The target is a DUF1805 domain-containing protein from Euryarchaeota: MAQQILCHQRTRLSYKDAFGYVIPVGETSLMTWVTDEGMIGTEGFDIEALAVFGVPAAIVGVSEESTLETLDDLMDAEVKAANLPAVQRRVEIGMSGREALNRM

The starting binder is a nanobody of 123 residues: EVKLVESGGGLVQPGGSLRLSCAASGGISDIYIMGWYRQTPGKQRDLVADILNNDSTEYGDSVKGRFTISRDNTKNTVYLQMNSLKPEDTAVYYCARVEYYRSGGYLINERYWGQGTQVTVSS

The two are predicted to dock like this:
Amino acid sequence: MAQQILCHQRTRLSYKDAFGYVIPVGETSLMTWVTDEGMIGTEGFDIEALAVFGVPAAIVGVSEESTLETLDDLMDAEVKAANLPAVQRRVEIGMSGREALNRM
Amino acid sequence: EVKLVESGGGLVQPGGSLRLSCAASGGISDIYIMGWYRQTPGKQRDLVADILNNDSTEYGDSVKGRFTISRDNTKNTVYLQMNSLKPEDTAVYYCARVEYYRSGGYLINERYWGQGTQVTVSS
């Protein structure tokens, strides 16, 4: 018997909780960590659309020799792009996902 | 290429004041963060203060209430007013600018540093 279960993990940031989700889509997965205010995620999330709602968001990634396989990988990955609300919270390219999420 | 020129550092007695200036040239973006970091030997550069192009500010915990960052009416110069200086404020102060660019539907950035200016607070 096979079930598709949306992963939901909880972790503690510096002063708030974050919730992680893995969404299988075809042969790949969308992965994200969210707080009550914003998010980091794999490529595929529309962070410019989130900016319309004032939601800070960043795309994280790894070097060409690595892949993002787990939610924990996102926390250690590097910010590759951000939307304007995230920039207003001082998110920068090269930050860890954890550091960026702590600002959101 | 962005260049940053700091000025205003020096030697001052405890309780005194200094004003740092940082002039940027070559910056073309309307979205940026500018400010100061400081570093003592053997430690990482710590945020002192920064200001976004929309005038949003942030301060390091140890300088809140004593230091004030501001922008000139031109968007390319920032000032740090340092009041009630303590010996613990002794450090090399580096100006920094983070310049943001649109790339597709996203923002990316480059970070630039000045050469640093020494601030010494001593009797």

The site on the target combines nonpolar residues (Ile47, Ala81, Leu84, Val87 and Ile93) with the acidic Glu43, Glu48 and Glu92 and the basic Arg90. The nanobody meets it with all three binding loops, CDR1, CDR2 and CDR3. Residues are numbered sequentially along each chain, not by an antibody scheme. All structures and outcomes here are computed predictions, and none has been tested by experiment. Each mutant is made from and compared with the working design, the best one so far.

In the starting binder, Glu58 rests against target Arg90, while Tyr100 lies on target Val87 and hydrogen-bonds to the backbone of Val91. Would you expect E58R with Y100R to loosen the binder's hold?

Yes, the predicted hold loosens greatly, and the mutant cannot be placed reliably on the target. Two new positive charges near Arg90 could be repelled, and the tyrosine ring is gone, but neither mutation can be blamed separately. The starting design stays.

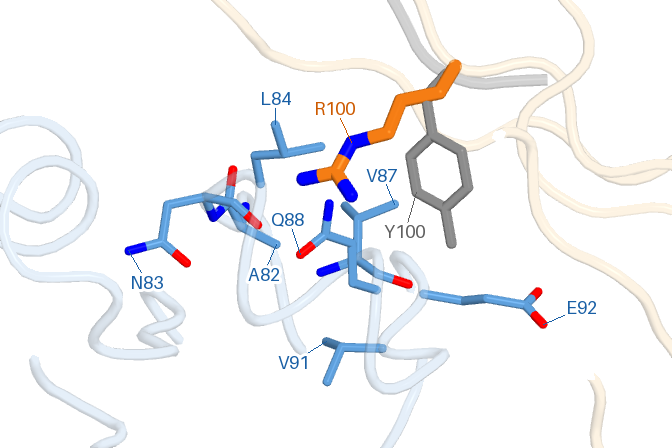
Y100R, laid onto the earlier design's pose, with the old side chain in gray, the new one in orange and target residues, including Val87, Val91 and Glu92, in blue. Here and below, any dashes link polar atoms that lie close in one sampled model; the discussion ignores those that don't recur across predictions.

Val98 in the binder's CDR3 sits against target Glu92. Does V98A sacrifice binding strength?

No, predicted strength improves, and V98A enters the working design. Ala98 only grazes Glu92, while binder Asp50 now presses against its salt-bridge partner, target Arg90. The smaller side chain may let the surrounding interface settle more closely.

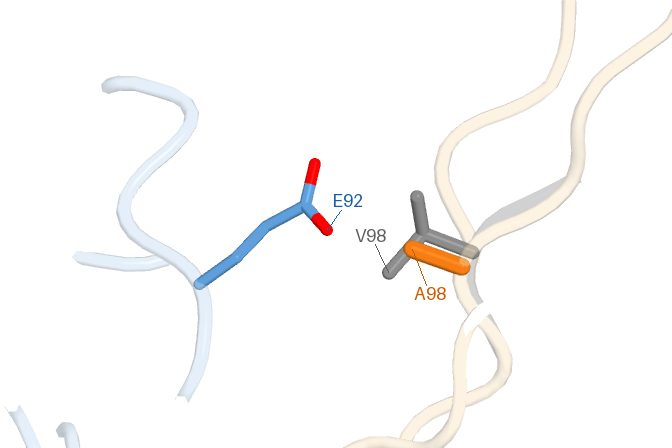
V98A beside target Glu92.

Ser56 in CDR2 hydrogen-bonds to target Arg90 through both its backbone and its side chain. What outcome do you predict for complex formation with S56F?

Complex formation is predicted to be strongly disfavoured, so serine stays. Phe56 keeps the backbone bond but has no hydroxyl to make the other, and binder Leu52 loses its contact with Arg90. A bulky ring probably disturbs the close, polar setting of that arginine.

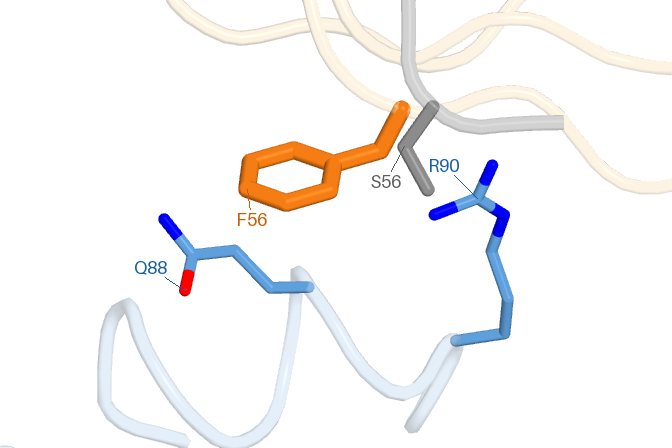
S56F with target Gln88 and Arg90.

Ile31 in CDR1 leans on target Leu84, and Tyr106 in CDR3 covers target Ile47 and Ala81. Is the effect of I31Q with Y106R on affinity positive, negative, or null?

The predicted effect is strongly negative, and the pair is dropped. No dependable binding arrangement emerges. Both mutations put more polar side chains against nonpolar surface, but this mutant alone cannot show whether one or both do the harm.

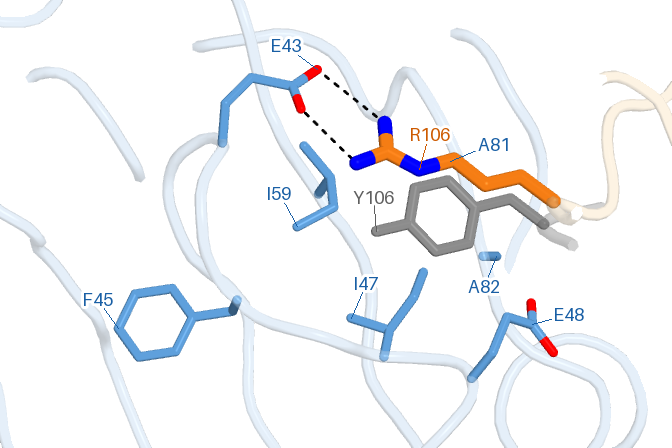
Y106R near target Glu43, Ile47 and Ala81.

In CDR3, Ala98 just brushes target Glu92, and Ile108 fits against target Ala81 and Ile93. Does A98R with I108G weaken or strengthen the binder's grip?

It sharply weakens the modelled grip, and neither mutation is kept. The mutant's position on the target becomes uncertain. Arginine may crowd a spot that suits alanine, while glycine removes a nonpolar side chain and could make the loop floppier. Either might account for the loss.

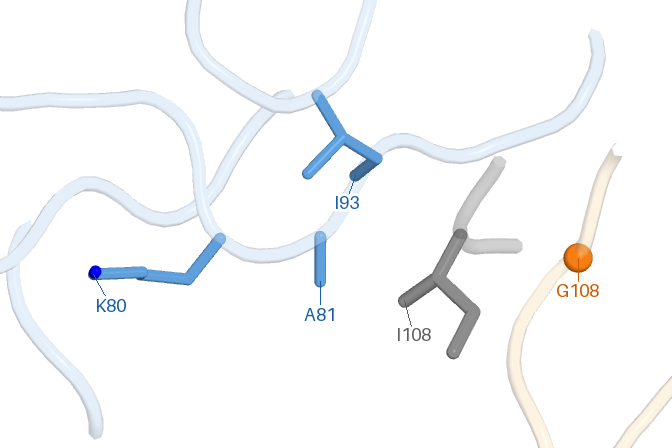
I108G with target Lys80, Ala81 and Ile93.

Arg102 in CDR3 forms a salt bridge with target Glu48 in the starting complex but hardly reaches it in the working design. Is there any binding penalty from R102G?

Essentially none is predicted, and no bonus either, so the working design keeps Arg102. Gly102 makes no lasting contact with the target. The arginine's marginal contact apparently contributes little in this design.

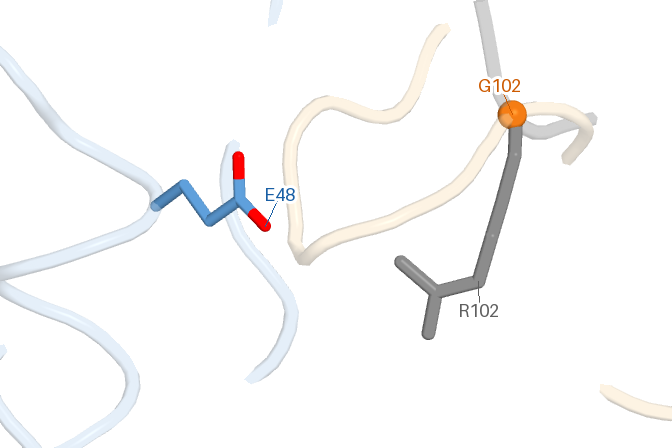
R102G beside target Glu48.

Ile33 in CDR1 lies against target Arg90. Would you expect I33D to loosen the hold on the target?

Yes, the computed hold is far looser, and Ile33 is retained. Aspartate might seem a natural partner for arginine, yet no trustworthy complex results. Arg90 already has binder Asp50 and Glu58 nearby, so another acid may crowd like charges together while removing useful nonpolar contact.

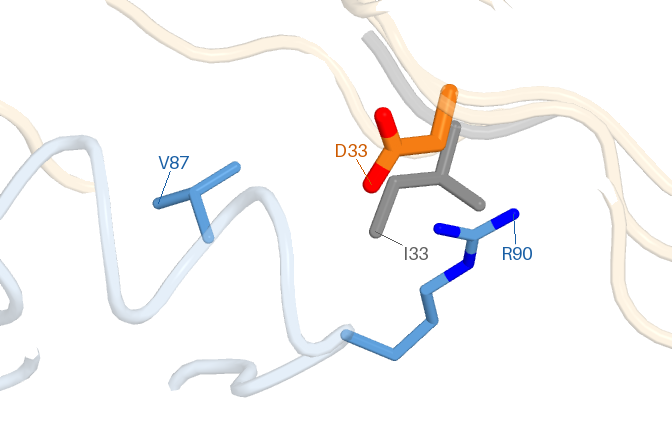
I33D, laid onto the earlier design's pose, with target Val87 and Arg90.

Leu107 in CDR3 makes a backbone-to-backbone hydrogen bond with target Ala82 and nestles against Leu84 and Val87, while binder Arg111 forms a salt bridge with target Glu92. Does L107S with R111S sacrifice binding strength?

Yes, a great deal of predicted strength is lost, and both original residues stay. The mutant finds no well-defined seat on the target. Serine seems too short to replace either the leucine's nonpolar bulk or the arginine's charged reach, though the share of each is unknown.

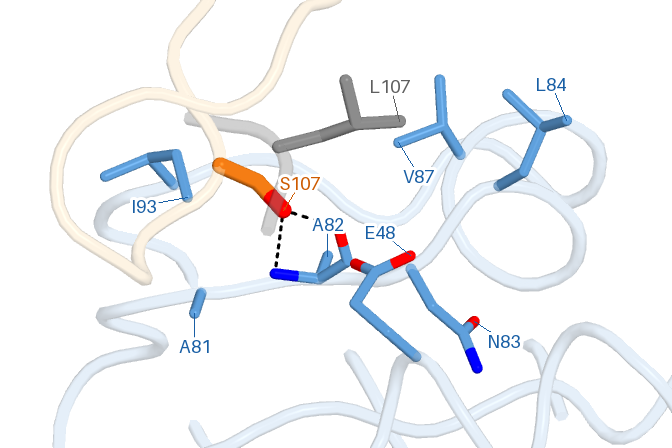
L107S near target Ala82, Leu84 and Val87.

Binder Tyr106 lies over target Ile47 and Ala81. How do you predict Y106R on its own will affect complex formation?

Complex formation is predicted to be favoured, and Y106R joins V98A in the working design. Arg106 keeps the contact with Ala81 and adds a salt bridge to target Glu43, the likely source of the gain. This also suggests that the earlier loss with I31Q and Y106R comes from I31Q, alone or in combination, and that target Leu84 prefers a nonpolar partner.

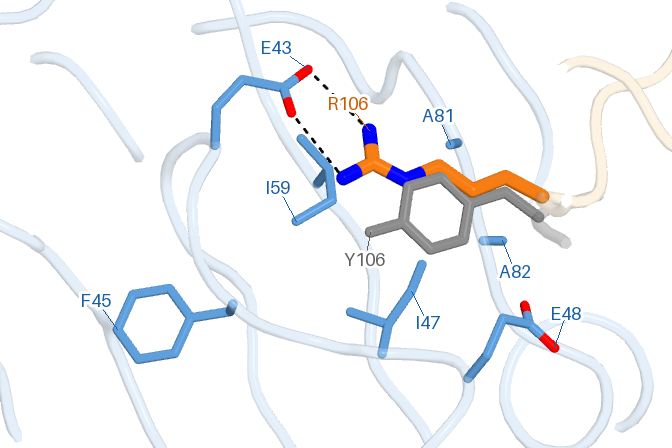
Y106R with target Glu43, Ile47 and Ala81.

In CDR3, Tyr101 has no persistent contact with the target, while Ile108 touches target Ala81 and Ile93. Is the effect of Y101F with I108V on affinity positive, negative, or null?

The computed effect is positive, and both mutations are carried forward. Phe101 still makes no steady contact, Val108 keeps the same partners, and binder Arg106 now also rests on target Ile47. Trimming these side chains may let the loop sit better, but the contacts do not show which mutation is responsible.

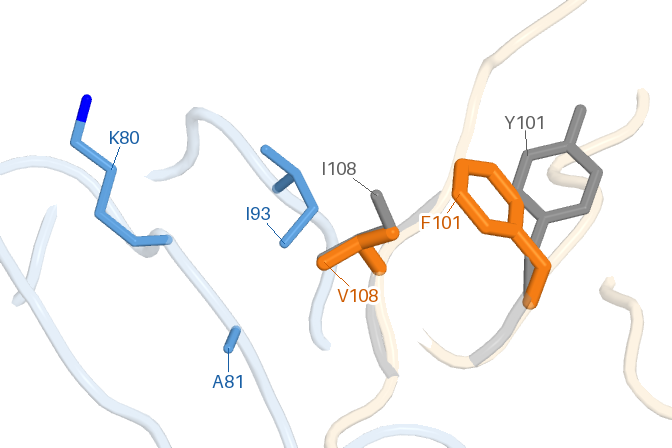
I108V and Y101F with target Lys80, Ala81 and Ile93.

Binder Glu58 now both touches target Arg90 and forms a salt bridge with it, while binder Arg106 pairs with target Glu43 and lies across Ile47 and Ala81. Would you say E58N with R106Y weakens or strengthens the grip?

It weakens the predicted grip severely, and the working design is unchanged. Asn58 scarcely meets Arg90. Tyr106 keeps the nonpolar contacts and hydrogen-bonds to the backbone of target Phe45, but the salt bridge is gone. Elsewhere, binder Leu52 leaves Arg90, binder Arg102 loses a salt bridge to target Glu48, and binder Asn109 loses a hydrogen bond to target Glu92. Removing charge pairs plausibly unsettles the wider interface, although the two mutations cannot be separated here.

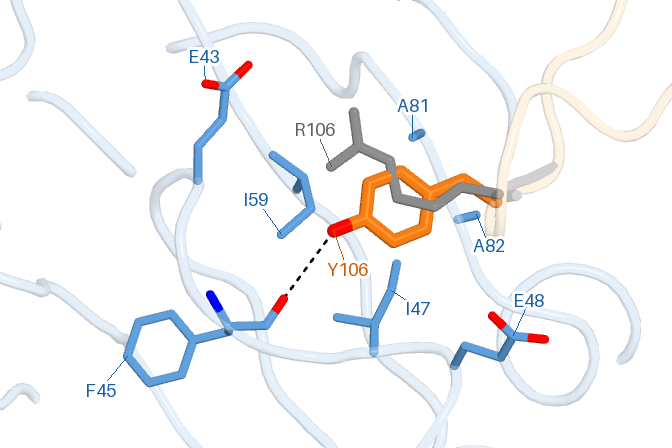
R106Y near target Glu43, Phe45, Ile47 and Ala81.

With binder Glu58 left in place, is there any binding penalty from R106Y alone, at the arginine that contacts target Glu43, Ile47 and Ala81?

Yes, a large penalty is predicted, so Arg106 stays. Tyr106 still covers Ile47 and Ala81 but cannot form a salt bridge with Glu43, which supports charge as the arginine's advantage. Since this reversal is so costly by itself, the separate effect of E58N remains unknown.

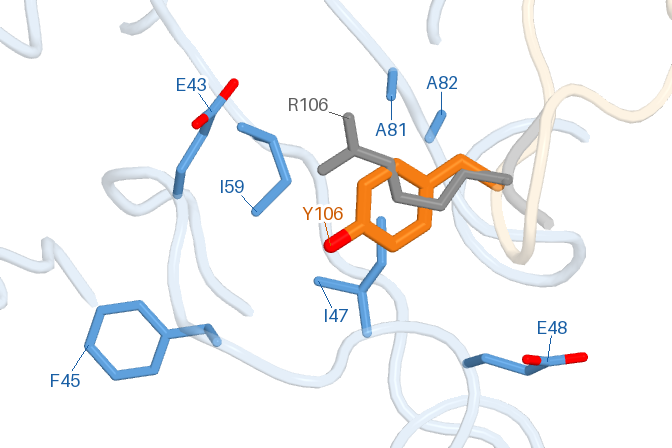
R106Y with target Glu43, Ile47 and Ala81.

Binder Leu107 bonds through its backbone to target Ala82 and now contacts Asn83, Leu84 and Val87. Would you expect L107I to loosen the hold?

Yes, the modelled hold loosens, and leucine is kept. Ile107 preserves the backbone bond and the contacts with Asn83 and Leu84 but misses Val87, and binder Arg106 slips off target Ile47. Isoleucine is the same size as leucine but branches closer to the backbone, so shape appears to matter here as well as hydrophobicity.

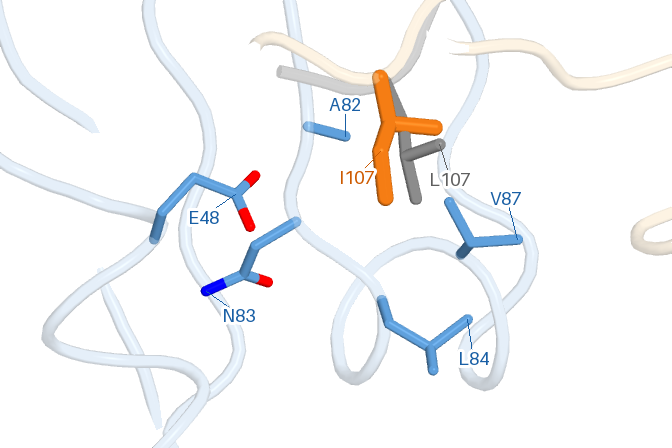
L107I with target Ala82, Asn83, Leu84 and Val87.

Binder Tyr100 rests on target Val87 and hydrogen-bonds to the backbone of Val91. Does Y100L sacrifice binding strength?

Yes, predicted strength falls steeply, and Tyr100 remains. The mutant yields no reliable bound structure. Leucine is nonpolar but has neither the ring nor the hydroxyl. The arginine tried earlier also lacks both, so the site probably favours tyrosine's combination of a flat surface and a well-placed hydrogen bond.

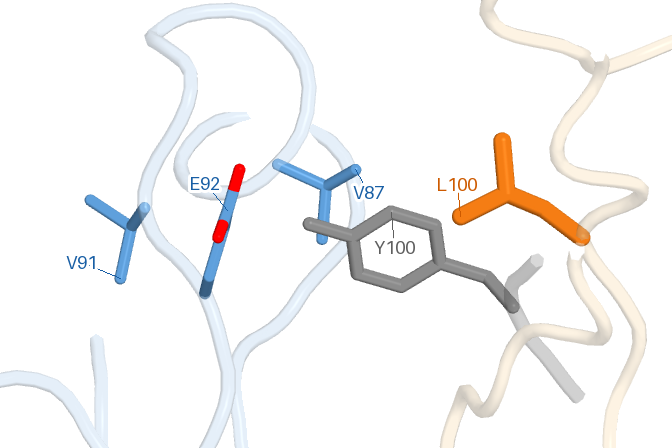
Y100L with target Val87, Val91 and Glu92.

Arg111 in CDR3 forms a salt bridge with target Glu92. What do you predict R111N does to complex formation?

Complex formation is predicted to be much less favourable, and the mutation is discarded. Asn111 still hydrogen-bonds to Glu92, but binder Ala98 loses its contact with that glutamate and binder Asn109 loses its hydrogen bond to it. A short, neutral amide seems a poor substitute for a charge pair that may also steady its neighbours.

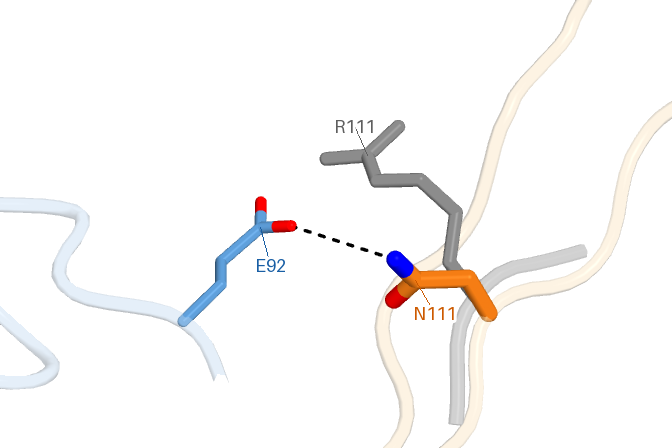
R111N beside target Glu92.

Binder Val108 sits against target Ala81 and Ile93. Is the effect of V108W on affinity positive, negative, or null?

The expected effect is strongly negative, so valine stays. Trp108 touches Ile93 but no longer Ala81. Its large ring system probably cannot fit a space that accommodates valine or isoleucine.

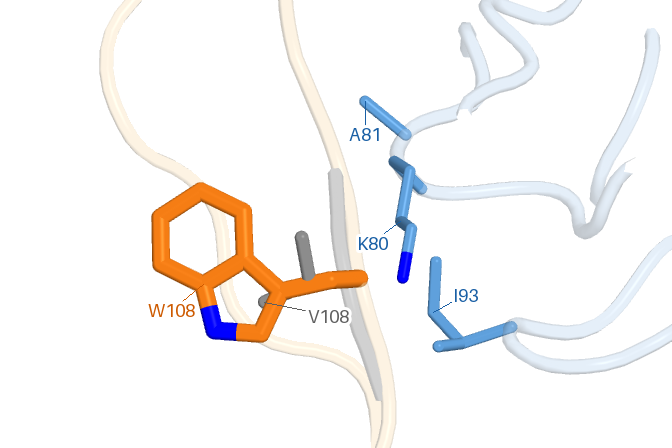
V108W with target Lys80, Ala81 and Ile93.

The best design overall carries V98A, Y101F, Y106R and I108V. It is predicted to bind far better than the starting nanobody, and its interface is modelled with confidence.

Its sequence is: EVKLVESGGGLVQPGGSLRLSCAASGGISDIYIMGWYRQTPGKQRDLVADILNNDSTEYGDSVKGRFTISRDNTKNTVYLQMNSLKPEDTAVYYCARAEYFRSGGRLVNERYWGQGTQVTVSS

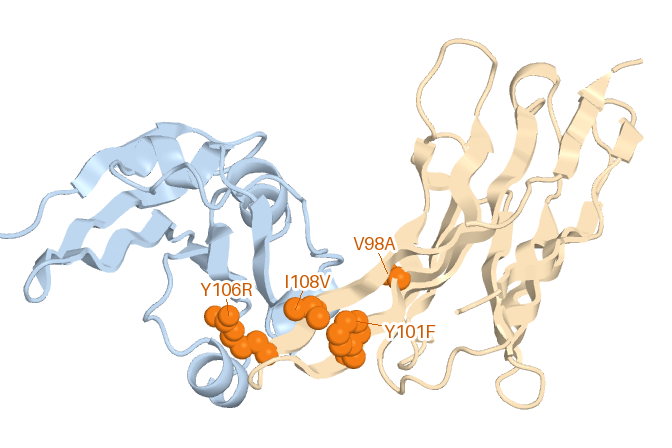
The whole final complex, with the target in pale blue, the binder in pale orange and the side chains changed by V98A, Y101F, Y106R and I108V as orange spheres.

The predictions favour a binder whose CDR3 matches this target's glutamates with positive charges: Arg106 for target Glu43 and Arg111 for target Glu92. Not every such pairing counts equally, since binder Arg102, near target Glu48, seems dispensable in the design where it is replaced.

On the nonpolar surface, they favour a precise fit. Binder Tyr100 supplies a ring for target Val87 and a hydrogen bond to Val91, and binder Leu107 spans target Leu84 and Val87 while its backbone pairs with Ala82. Position 108 suits a modest branched side chain, position 98 a small one such as alanine, and position 31 probably a hydrophobic one. Around target Arg90, the preferred setting is mixed, with the binder's nonpolar Ile33 and small, hydrogen-bonding Ser56 alongside Asp50 and Glu58, whose individual worth is untested.

The predictions argue against bulky rings at binder positions 56 and 108, an extra acid at 33, and loss of the positive charge at 106 or 111. They also caution against treating hydrophobic residues as interchangeable at 100 and 107.